The target is the small ribosomal subunit protein uS8c from Pavlovaceae.

Target sequence: MINDTISDMLTRIRNASQAKHQIVKVRATKITEAIAKILLDEGFILDFRQAELADKSKYILISLKYKRNRTKDPIIESIQRVSRPGLRLYTSYAELPSGTSNTRTLILSTSKGLMTSHQARMQKLGGEILCYIW

The binder is an antibody Fv, with its heavy chain (HC) and light chain (LC) each numbered sequentially.

Starting design: VH: QVQLVQSGAEVKKPGASVKVSCKASGYTDTIYEMHWVRQAPGQGLEWMGYIYNIARHAEYNQKFKDRVTMTRDTSTSTVYMELSSLRSEDTAVYYCARWELPGENTGYWGQGTLVTVSS VL: DVVMTQSPLSLPVTLGQPASISCRSSQSLLDDEGDNQLHWFQQRPGQSPRRLIYKASNRDSGVPDRFSGSGSGTDFTLKISRVEAEDVGVYYCSQSVQSTDTFGGGTKVEIK

The predicted pose of the binder on its target:
């Protein structure tokens, strides 16, 4: 199911970040690739690339990003699915929270593809709320 | 700190409707579920439903779904619960409660609104 | 609907002694992210409820460490290691694993 795929990706990233791993492997789908692209563009990860295993299964390898402090805290402090399992949440661009910050990102699925809440507001697009990152 | 302030006590006759408000003050720029929970005199907590602050989605306890409507006014950070066709057994204290999304460590409750239904 | 059953319904305790409250669900509360969507609330006499424990074992901010939660799947326990006078009240468990929530029936804690 699509919700299982997103939830698996978010959980793998969260666990790998807490364990301070350099690389996390997630299943490659159009949605996980789009999420990874947004994470890169928003500065939450260093890079990502597609990989294929010997059994032809496709994965995305994500290079995780850490602060240059003594404890090497993850740049991704939290990454969470917004809706409850099996629930699709929809919003209009006008009802998104005010006060968008550089450190917090809401990802939406719109008629024009996956984008941040900031991008959706600028294009006056509503959509399905997928995940929240900070 | 977030505070949830509810509208005042109400006395209603059977068959009427009541609309209770819950205003969030303080830090409000996150995503949350606003829940409504009632407590009849001497009874336990009964979940009525919730509404998201930024989405057009509400979920209702099946017991109330034909009589309850939850709405929001994002400009005032206020959520409303309206219960229609009131009966004496609807006499209760009605609480709003805010649950933030996963990764949260906060749960906030309003002070409660006593609604009395008497003939 | 997920049915939540608490026991005991009433729990008289002696100050300074431990207390234990059980909550059972009619189905697993484990979500697809591996979290148990089981929460504990306290309601002192005459007050609004407050959350003590979220996701089975995580204490909310400002909750004393004498409160602890444990369990997984369908069986959960709230423990108070050393009961104090301010712990009198009714304790509720709740679930949020599905689109709708349910509360347990409550456990009244009183001092003997």
């Amino acid at each position: 199911m699509i919700n299982d795929t997103i939830s698996d990706m978010l959980t793998r990233i969260r666990n790998a970040s807490q364990a301070k791993h350099q690389i996390v492997k997630v299943r490659a789908t159009k949605i996980t690739e789009a999420i990874a692209k947004i994470l890169l563009d928003e500065g939450f990860i260093l890079d990502f690339r597609q990989a294929e295993l010997a059994d032809k299964s496709k994965y995305i390898l994500i290079s995780l990003k850490y602060k240059r402090n003594r404890t090497k805290d993850p740049i991704i402090e939290s990454i969470q699915r917004v809706s409850r399992p099996g629930l699709r949440l929809y919003t209009s661009y006008a009802e998104l929270p005010s006060g968008t910050s550089n450190t917090r990102t809401l990802i939406l699925s719109t008629s024009k593809g996956l984008m941040t809440s900031h991008q959706a507001r600028m294009q006056k697009l509503g959509g399905e709320i997928l995940c929240y990152i900070w | 700190q977030v505070q949830l302030v509810q509208s005042g006590a109400e006395v209603k006759k059977p068959g009427a409707s009541v609309k209770v408000s819950c205003k969030a003050s303080g830090y409000t720029d996150t995503i949350y579920e606003m829940h409504w929970v009632r407590q009849a005199p001497g009874q336990g907590l009964e979940w009525m439903g919730y509404i998201y602050n930024i989405a057009r989605h509400a979920e209702y306890n099946q017991k109330f779904k034909d009589r309850v409507t939850m709405t929001r006014d994002t400009s005032t950070s206020t959520v409303y619960m309206e219960l229609s066709s009131l009966r004496s057994e609807d006499t209760a204290v009605y609480y709003c409660a805010r649950w933030e999304l996963p990764g949260e460590n906060t749960g906030y409750w309003g002070q409660g609104t006593l609604v009395t239904v008497s003939s | 609907d997920v049915v939540m059953t608490q026991s005991p319904l009433s729990l008289p305790v002696t100050l300074g002694q431990p207390a234990s409250i059980s909550c059972r669900s009619s189905q697993s509360l484990l979500d697809d992210e591996g979290d148990n969507q089981l929460h504990w609330f306290q309601q002192r006499p005459g007050q609004s409820p407050r959350r003590l424990i979220y996701k089975a074992s995580n204490r909310d901010s400002g909750v004393p460490d004498r409160f602890s939660g444990s369990g997984s799947g369908t069986d959960f326990t709230l423990k108070i290691s050393r009961v104090e006078a301010e712990d009198v009240g009714v304790y509720y468990c709740s679930q949020s694993v599905q689109s709708t929530d349910t509360f347990g029936g409550g456990t009244k804690v009183e001092i003997k």

The site centres on the target's R84 loop and neighbouring hydrophobic residues, flanked by R14 and E95. Residues without a chain label belong to the target. All structures and binding outcomes here are computed, not measured. Each variant modifies the baseline, the best design so far.

## Variant 1

HC Y27 in CDR-H1 grazes R104, and LC S99 in CDR-L3 grazes R84. Which is predicted to bind more strongly, HC Y27S with LC S99Y or the baseline?

Result: Neither; they look equivalent, so the baseline stays. HC S27 has no steady contact, while LC Y99 hydrogen-bonds to the G86 backbone and rests against G86 and L87. Added contacts need not improve a design.

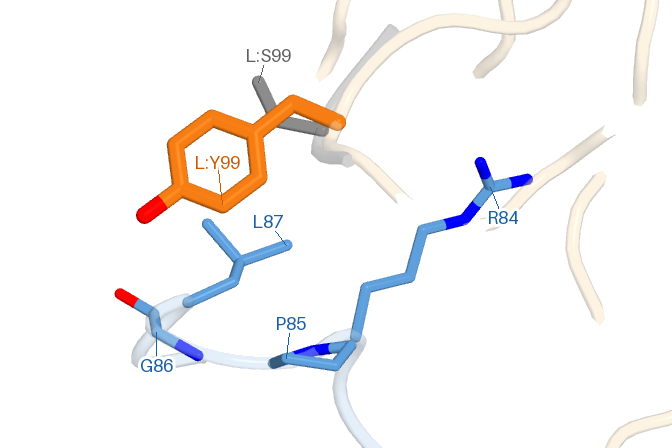
LC S99Y beside R84, G86 and L87, with the old side chain gray, the new orange and target residues blue. The close-ups each come from a single predicted structure, whose polar contacts are dashed; only those that persist from model to model count as bonds in the text.

## Variant 2

LC D32 in CDR-L1 sits near the like-charged D4, and LC Q98 in CDR-L3 makes a backbone hydrogen bond with R84. Are LC D32V and LC Q98G likely to make the binder stickier?

Result: Yes, it is predicted to be stickier, and both carry forward. LC V32 has no steady contact, LC G98 keeps the backbone bond, and HC L101 gains Y132. Less repulsion or a more flexible loop could explain this.

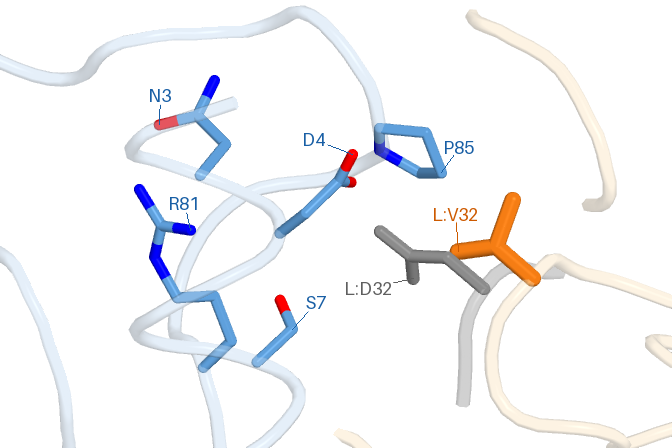
LC D32V near D4, R81 and P85.

## Variant 3

HC D29 in CDR-H1 touches G99. HC I54 in CDR-H2 lies against P97 and I129, with a backbone hydrogen bond to T91. Do HC D29T and HC I54M gain or lose affinity?

Result: A large loss is predicted, with no reliable binding pose. Flexible methionine may fit less well than branched isoleucine, or the aspartate may be missed.

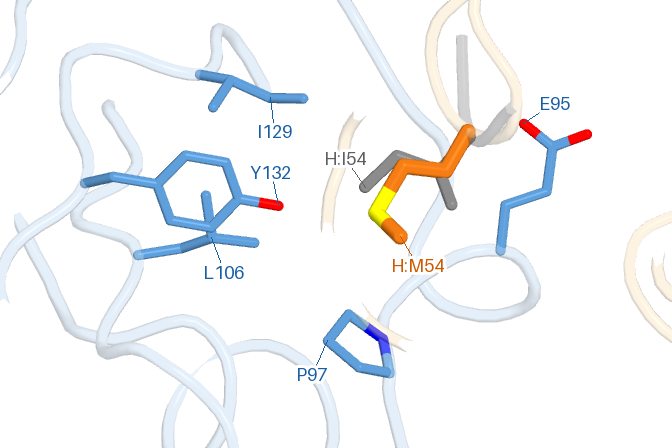
HC I54M among E95, P97 and I129.

## Variant 4

HC Y50 in CDR-H2 leans on R84, which forms a salt bridge with LC D101 in CDR-L3. Say we introduce HC Y50L and LC D101L: gain, loss or no real change?

Result: A large predicted loss, and the binder cannot be placed confidently. Leucines offer neither the aromatic face nor the negative charge that probably holds this arginine.

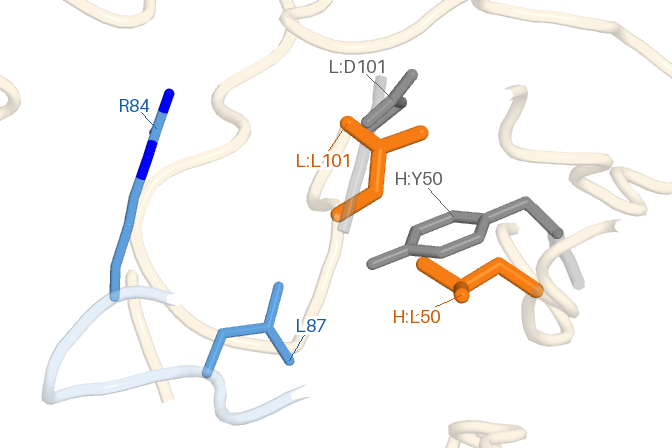
HC Y50L and LC D101L beside R84 and L87.

## Variant 5

In CDR-H1, HC I31 contacts V82, L106 and Y132, while HC E33 pairs with R84. Would HC I31M and HC E33W make the binder better?

Result: Probably not; it looks far worse, with no convincing pose. Tryptophan removes a charge partner of R84, and both replacements may crowd the interface.

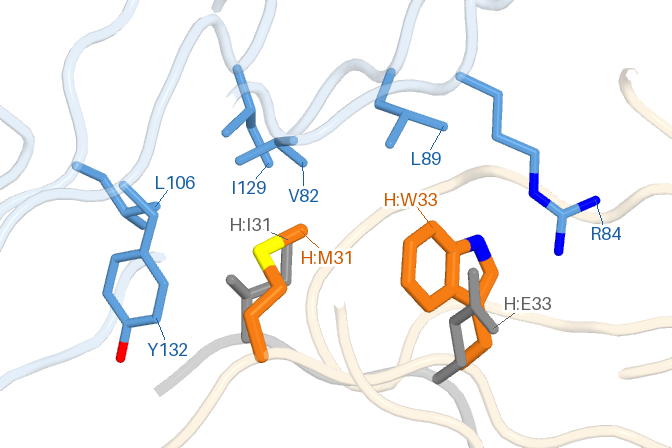
HC I31M and HC E33W near V82, R84, L106 and Y132.

## Variant 6

HC I31 still meets V82, L106 and Y132, whereas HC W99 in CDR-H3 has no lasting target contact. Good or bad for binding: HC I31A with HC W99Q?

Result: Good, by prediction, and both enter the baseline. HC A31 retains L106, and HC Q99 remains unengaged. HC D29 gains P97 and a hydrogen bond to the S98 backbone, while HC Y27 settles against R104. Less bulk at either position may let CDR-H1 seat better.

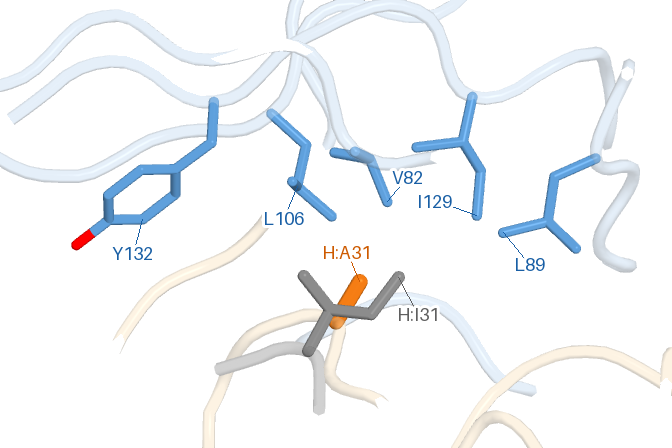
HC I31A facing V82, L106 and Y132.

## Variant 7

HC Y27 rests on R104, and HC P102 in CDR-H3 on V82 and Y132. Which should bind more strongly, HC Y27F with HC P102E or the baseline?

Result: The baseline, by a wide predicted margin. HC F27 loses R104, and HC E102 merely brushes W134. Glutamate probably suits the hydrophobic patch poorly, though losing the tyrosine hydroxyl may also matter.

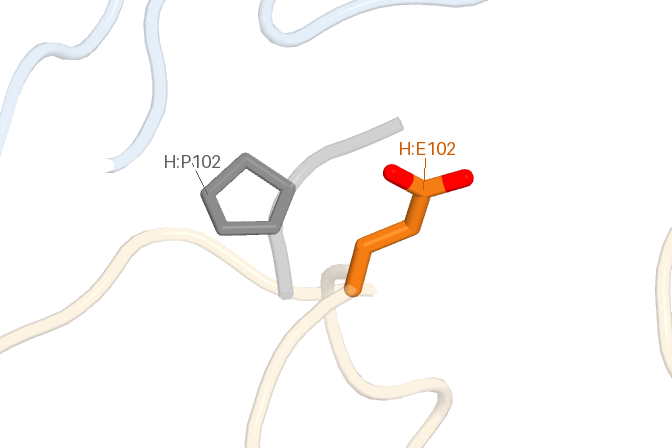
HC P102E, with no target residue near enough to draw.

## Variant 8

HC I54 touches E95 and I129 and keeps its backbone bond with T91, as LC G98 does with R84. Are HC I54N and LC G98S likely to make the binder stickier?

Result: No, it is predicted to be far less sticky, without a dependable pose. Polar asparagine may suit I129 poorly, or serine may restrict a backbone shape that glycine allows.

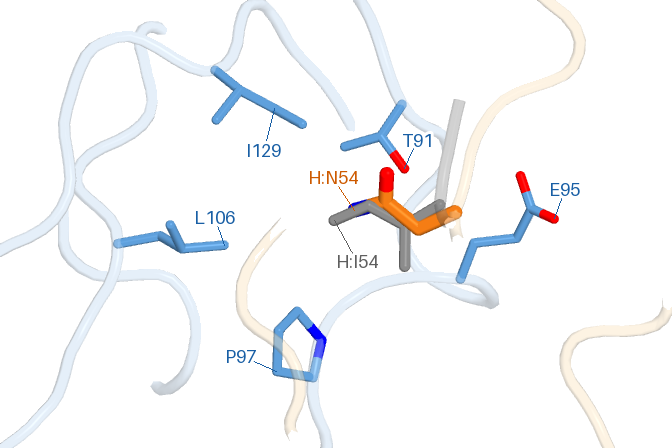
HC I54N near T91, E95 and I129.

## Variant 9

HC Y50 lies against R84, while HC G103 in CDR-H3 skims Q80, R81 and V82. Do HC Y50W and HC G103Y gain or lose affinity?

Result: Predicted affinity falls sharply. HC W50 contacts R84 and L87, and HC Y103 hydrogen-bonds to R84, but the binder shifts and HC D29 loses P97, S98 and G99. The added bulk may push the antibody out of its better seating.

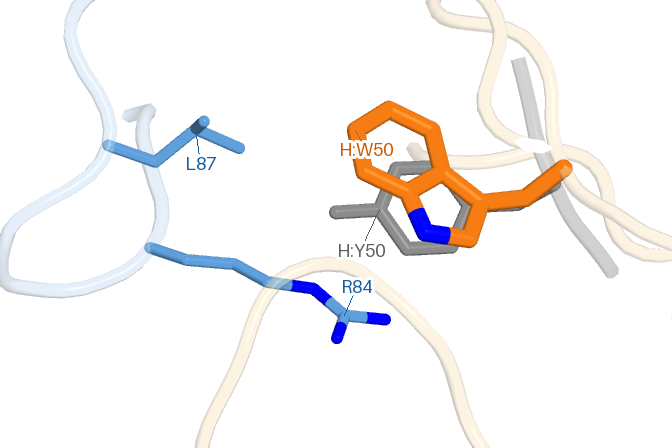
HC Y50W beside R84 and L87.

## Variant 10

LC E33 in CDR-L1 touches S7 and forms a salt bridge with R14. LC K55 in CDR-L2 just reaches Q80. Say we introduce LC E33R and LC K55F: gain, loss or no real change?

Result: A large computed loss, leaving the pose uncertain. Placing arginine opposite R14 plausibly turns attraction into repulsion, although the phenylalanine's share is unknown.

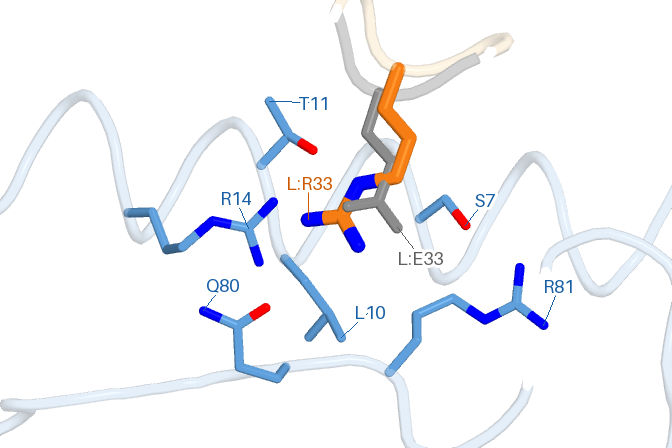
LC E33R near S7, T11 and R14.

## Variant 11

HC D29 touches P97 and hydrogen-bonds to the S98 and G99 backbone, while LC E33 meets S7 and R14. Would HC D29F and LC E33D improve the binder?

Result: Probably not; it looks much worse, and no trustworthy pose emerges. Phenylalanine's side chain cannot make those hydrogen bonds, and the shorter acid may struggle to reach R14.

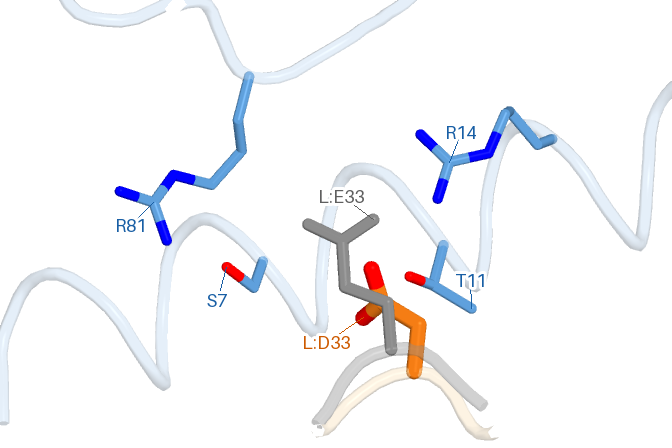
LC E33D near S7, R14 and R81.

## Variant 12

HC R56 in CDR-H2 now lacks a steady partner, and LC V32 only grazes P85. Good or bad for binding: HC R56K with LC V32D?

Result: Good, as modelled, and both are kept. HC K56 brushes Y90, while the restored LC D32 forms a salt bridge with R81 and rests on P85. This aspartate originally sat near D4, so its value may depend on how the loop is seated. The lysine could also contribute.

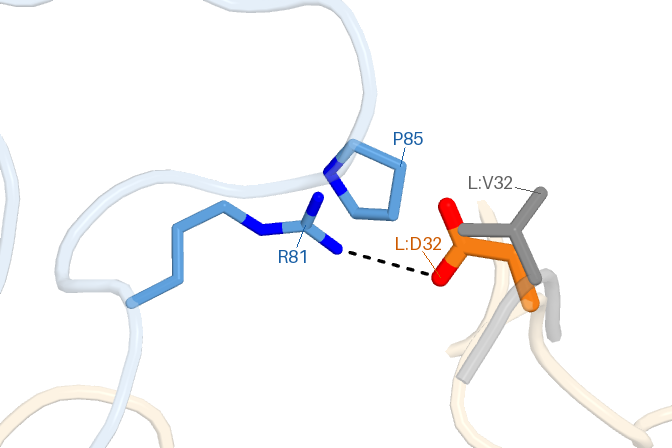
LC V32D beside R81 and P85.

## Variant 13

HC Y52 in CDR-H2 covers L87 and L89, and LC G98 has its backbone bond with R84. Which should bind more strongly, HC Y52K with LC G98E or the baseline?

Result: The baseline is predicted to be far stronger, and the variant finds no clear pose. Lysine probably covers the leucines poorly, and glutamate may strain CDR-L3.

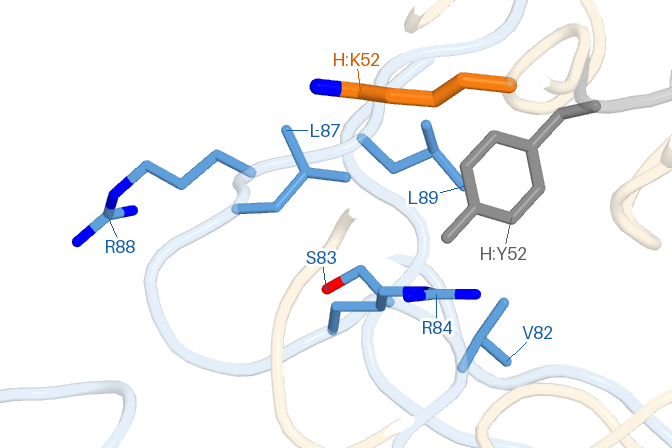
HC Y52K near R84, L87 and L89.

## Variant 14

HC D29 holds the loop from P97 to G99, while HC L101 in CDR-H3 nestles against Y132 and W134. Are HC D29L and HC L101V likely to make the binder stickier?

Result: No, much weaker binding is expected, with no reliable placement. Leucine lacks aspartate's hydrogen-bonding side chain, and valine may fall short of the aromatic pair.

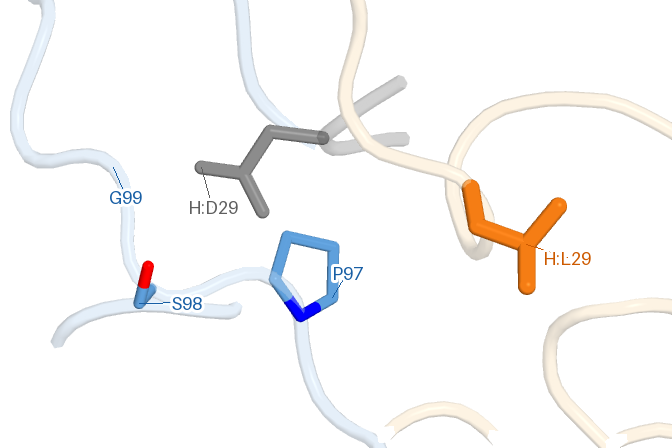
HC D29L beside P97, S98 and G99.

## Variant 15

HC I54 meets T91, E95 and I129, and HC L101 meets Y132 and W134. Do HC I54T and HC L101M gain or lose affinity?

Result: A steep loss is predicted, and the pose is unresolved. Threonine offers less hydrophobic surface and methionine a different shape, so either could loosen the fit.

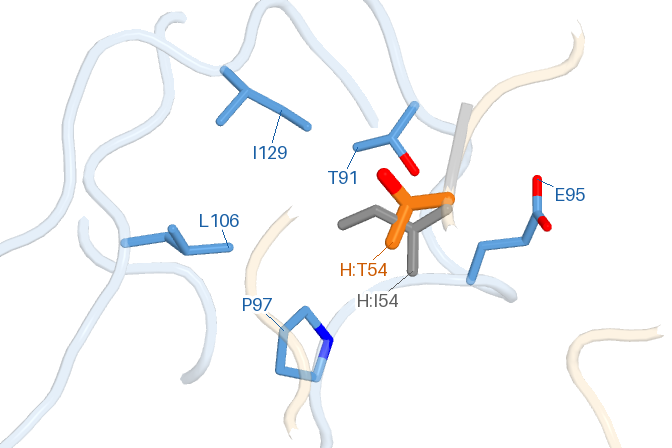
HC I54T near T91, E95 and I129.

## What the target favors

Variant 12 is the best design, carrying HC I31A, HC R56K, HC W99Q and LC Q98G. It is predicted to bind far better than the start, with moderate confidence in the modelled interface.

Final design: VH: QVQLVQSGAEVKKPGASVKVSCKASGYTDTAYEMHWVRQAPGQGLEWMGYIYNIAKHAEYNQKFKDRVTMTRDTSTSTVYMELSSLRSEDTAVYYCARQELPGENTGYWGQGTLVTVSS VL: DVVMTQSPLSLPVTLGQPASISCRSSQSLLDDEGDNQLHWFQQRPGQSPRRLIYKASNRDSGVPDRFSGSGSGTDFTLKISRVEAEDVGVYYCSQSVGSTDTFGGGTKVEIK

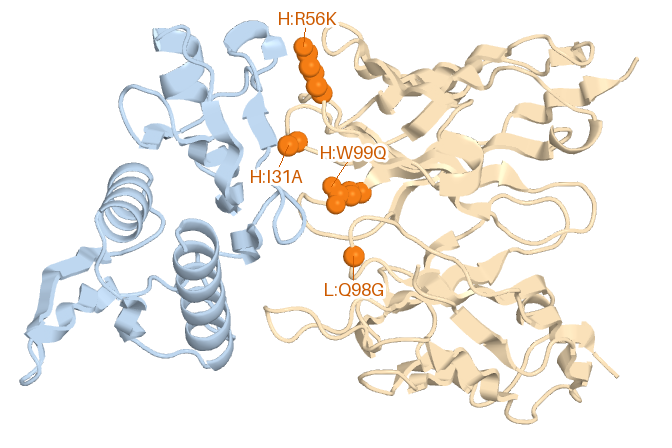
The final complex, with the target pale blue, the binder pale orange and side chains that differ from the start as orange spheres.

The predictions favor surrounding R84 with acids at HC E33 and LC D101, an aromatic ring at HC Y50 and the backbone of LC G98. Around the edges, they favor complementary charges: LC E33 for R14, LC D32 for R81 and framework HC R72 for E95. HC D29 supplies a small hydrogen-bonding side chain for the S98 and G99 backbone.

Hydrophobic surfaces appear to need closely fitted partners: aromatic HC Y52 over L87 and L89, branched HC I54 against I129, small HC A31 at L106, and nonpolar HC L101 and HC P102 around Y132.

Because substitutions come in pairs, individual preferences remain inferences. Overall, the predictions argue against removing the acids that hold R84 or the S98 loop, reversing the charge opposite R14, putting charges on hydrophobic patches, and adding bulk around R84.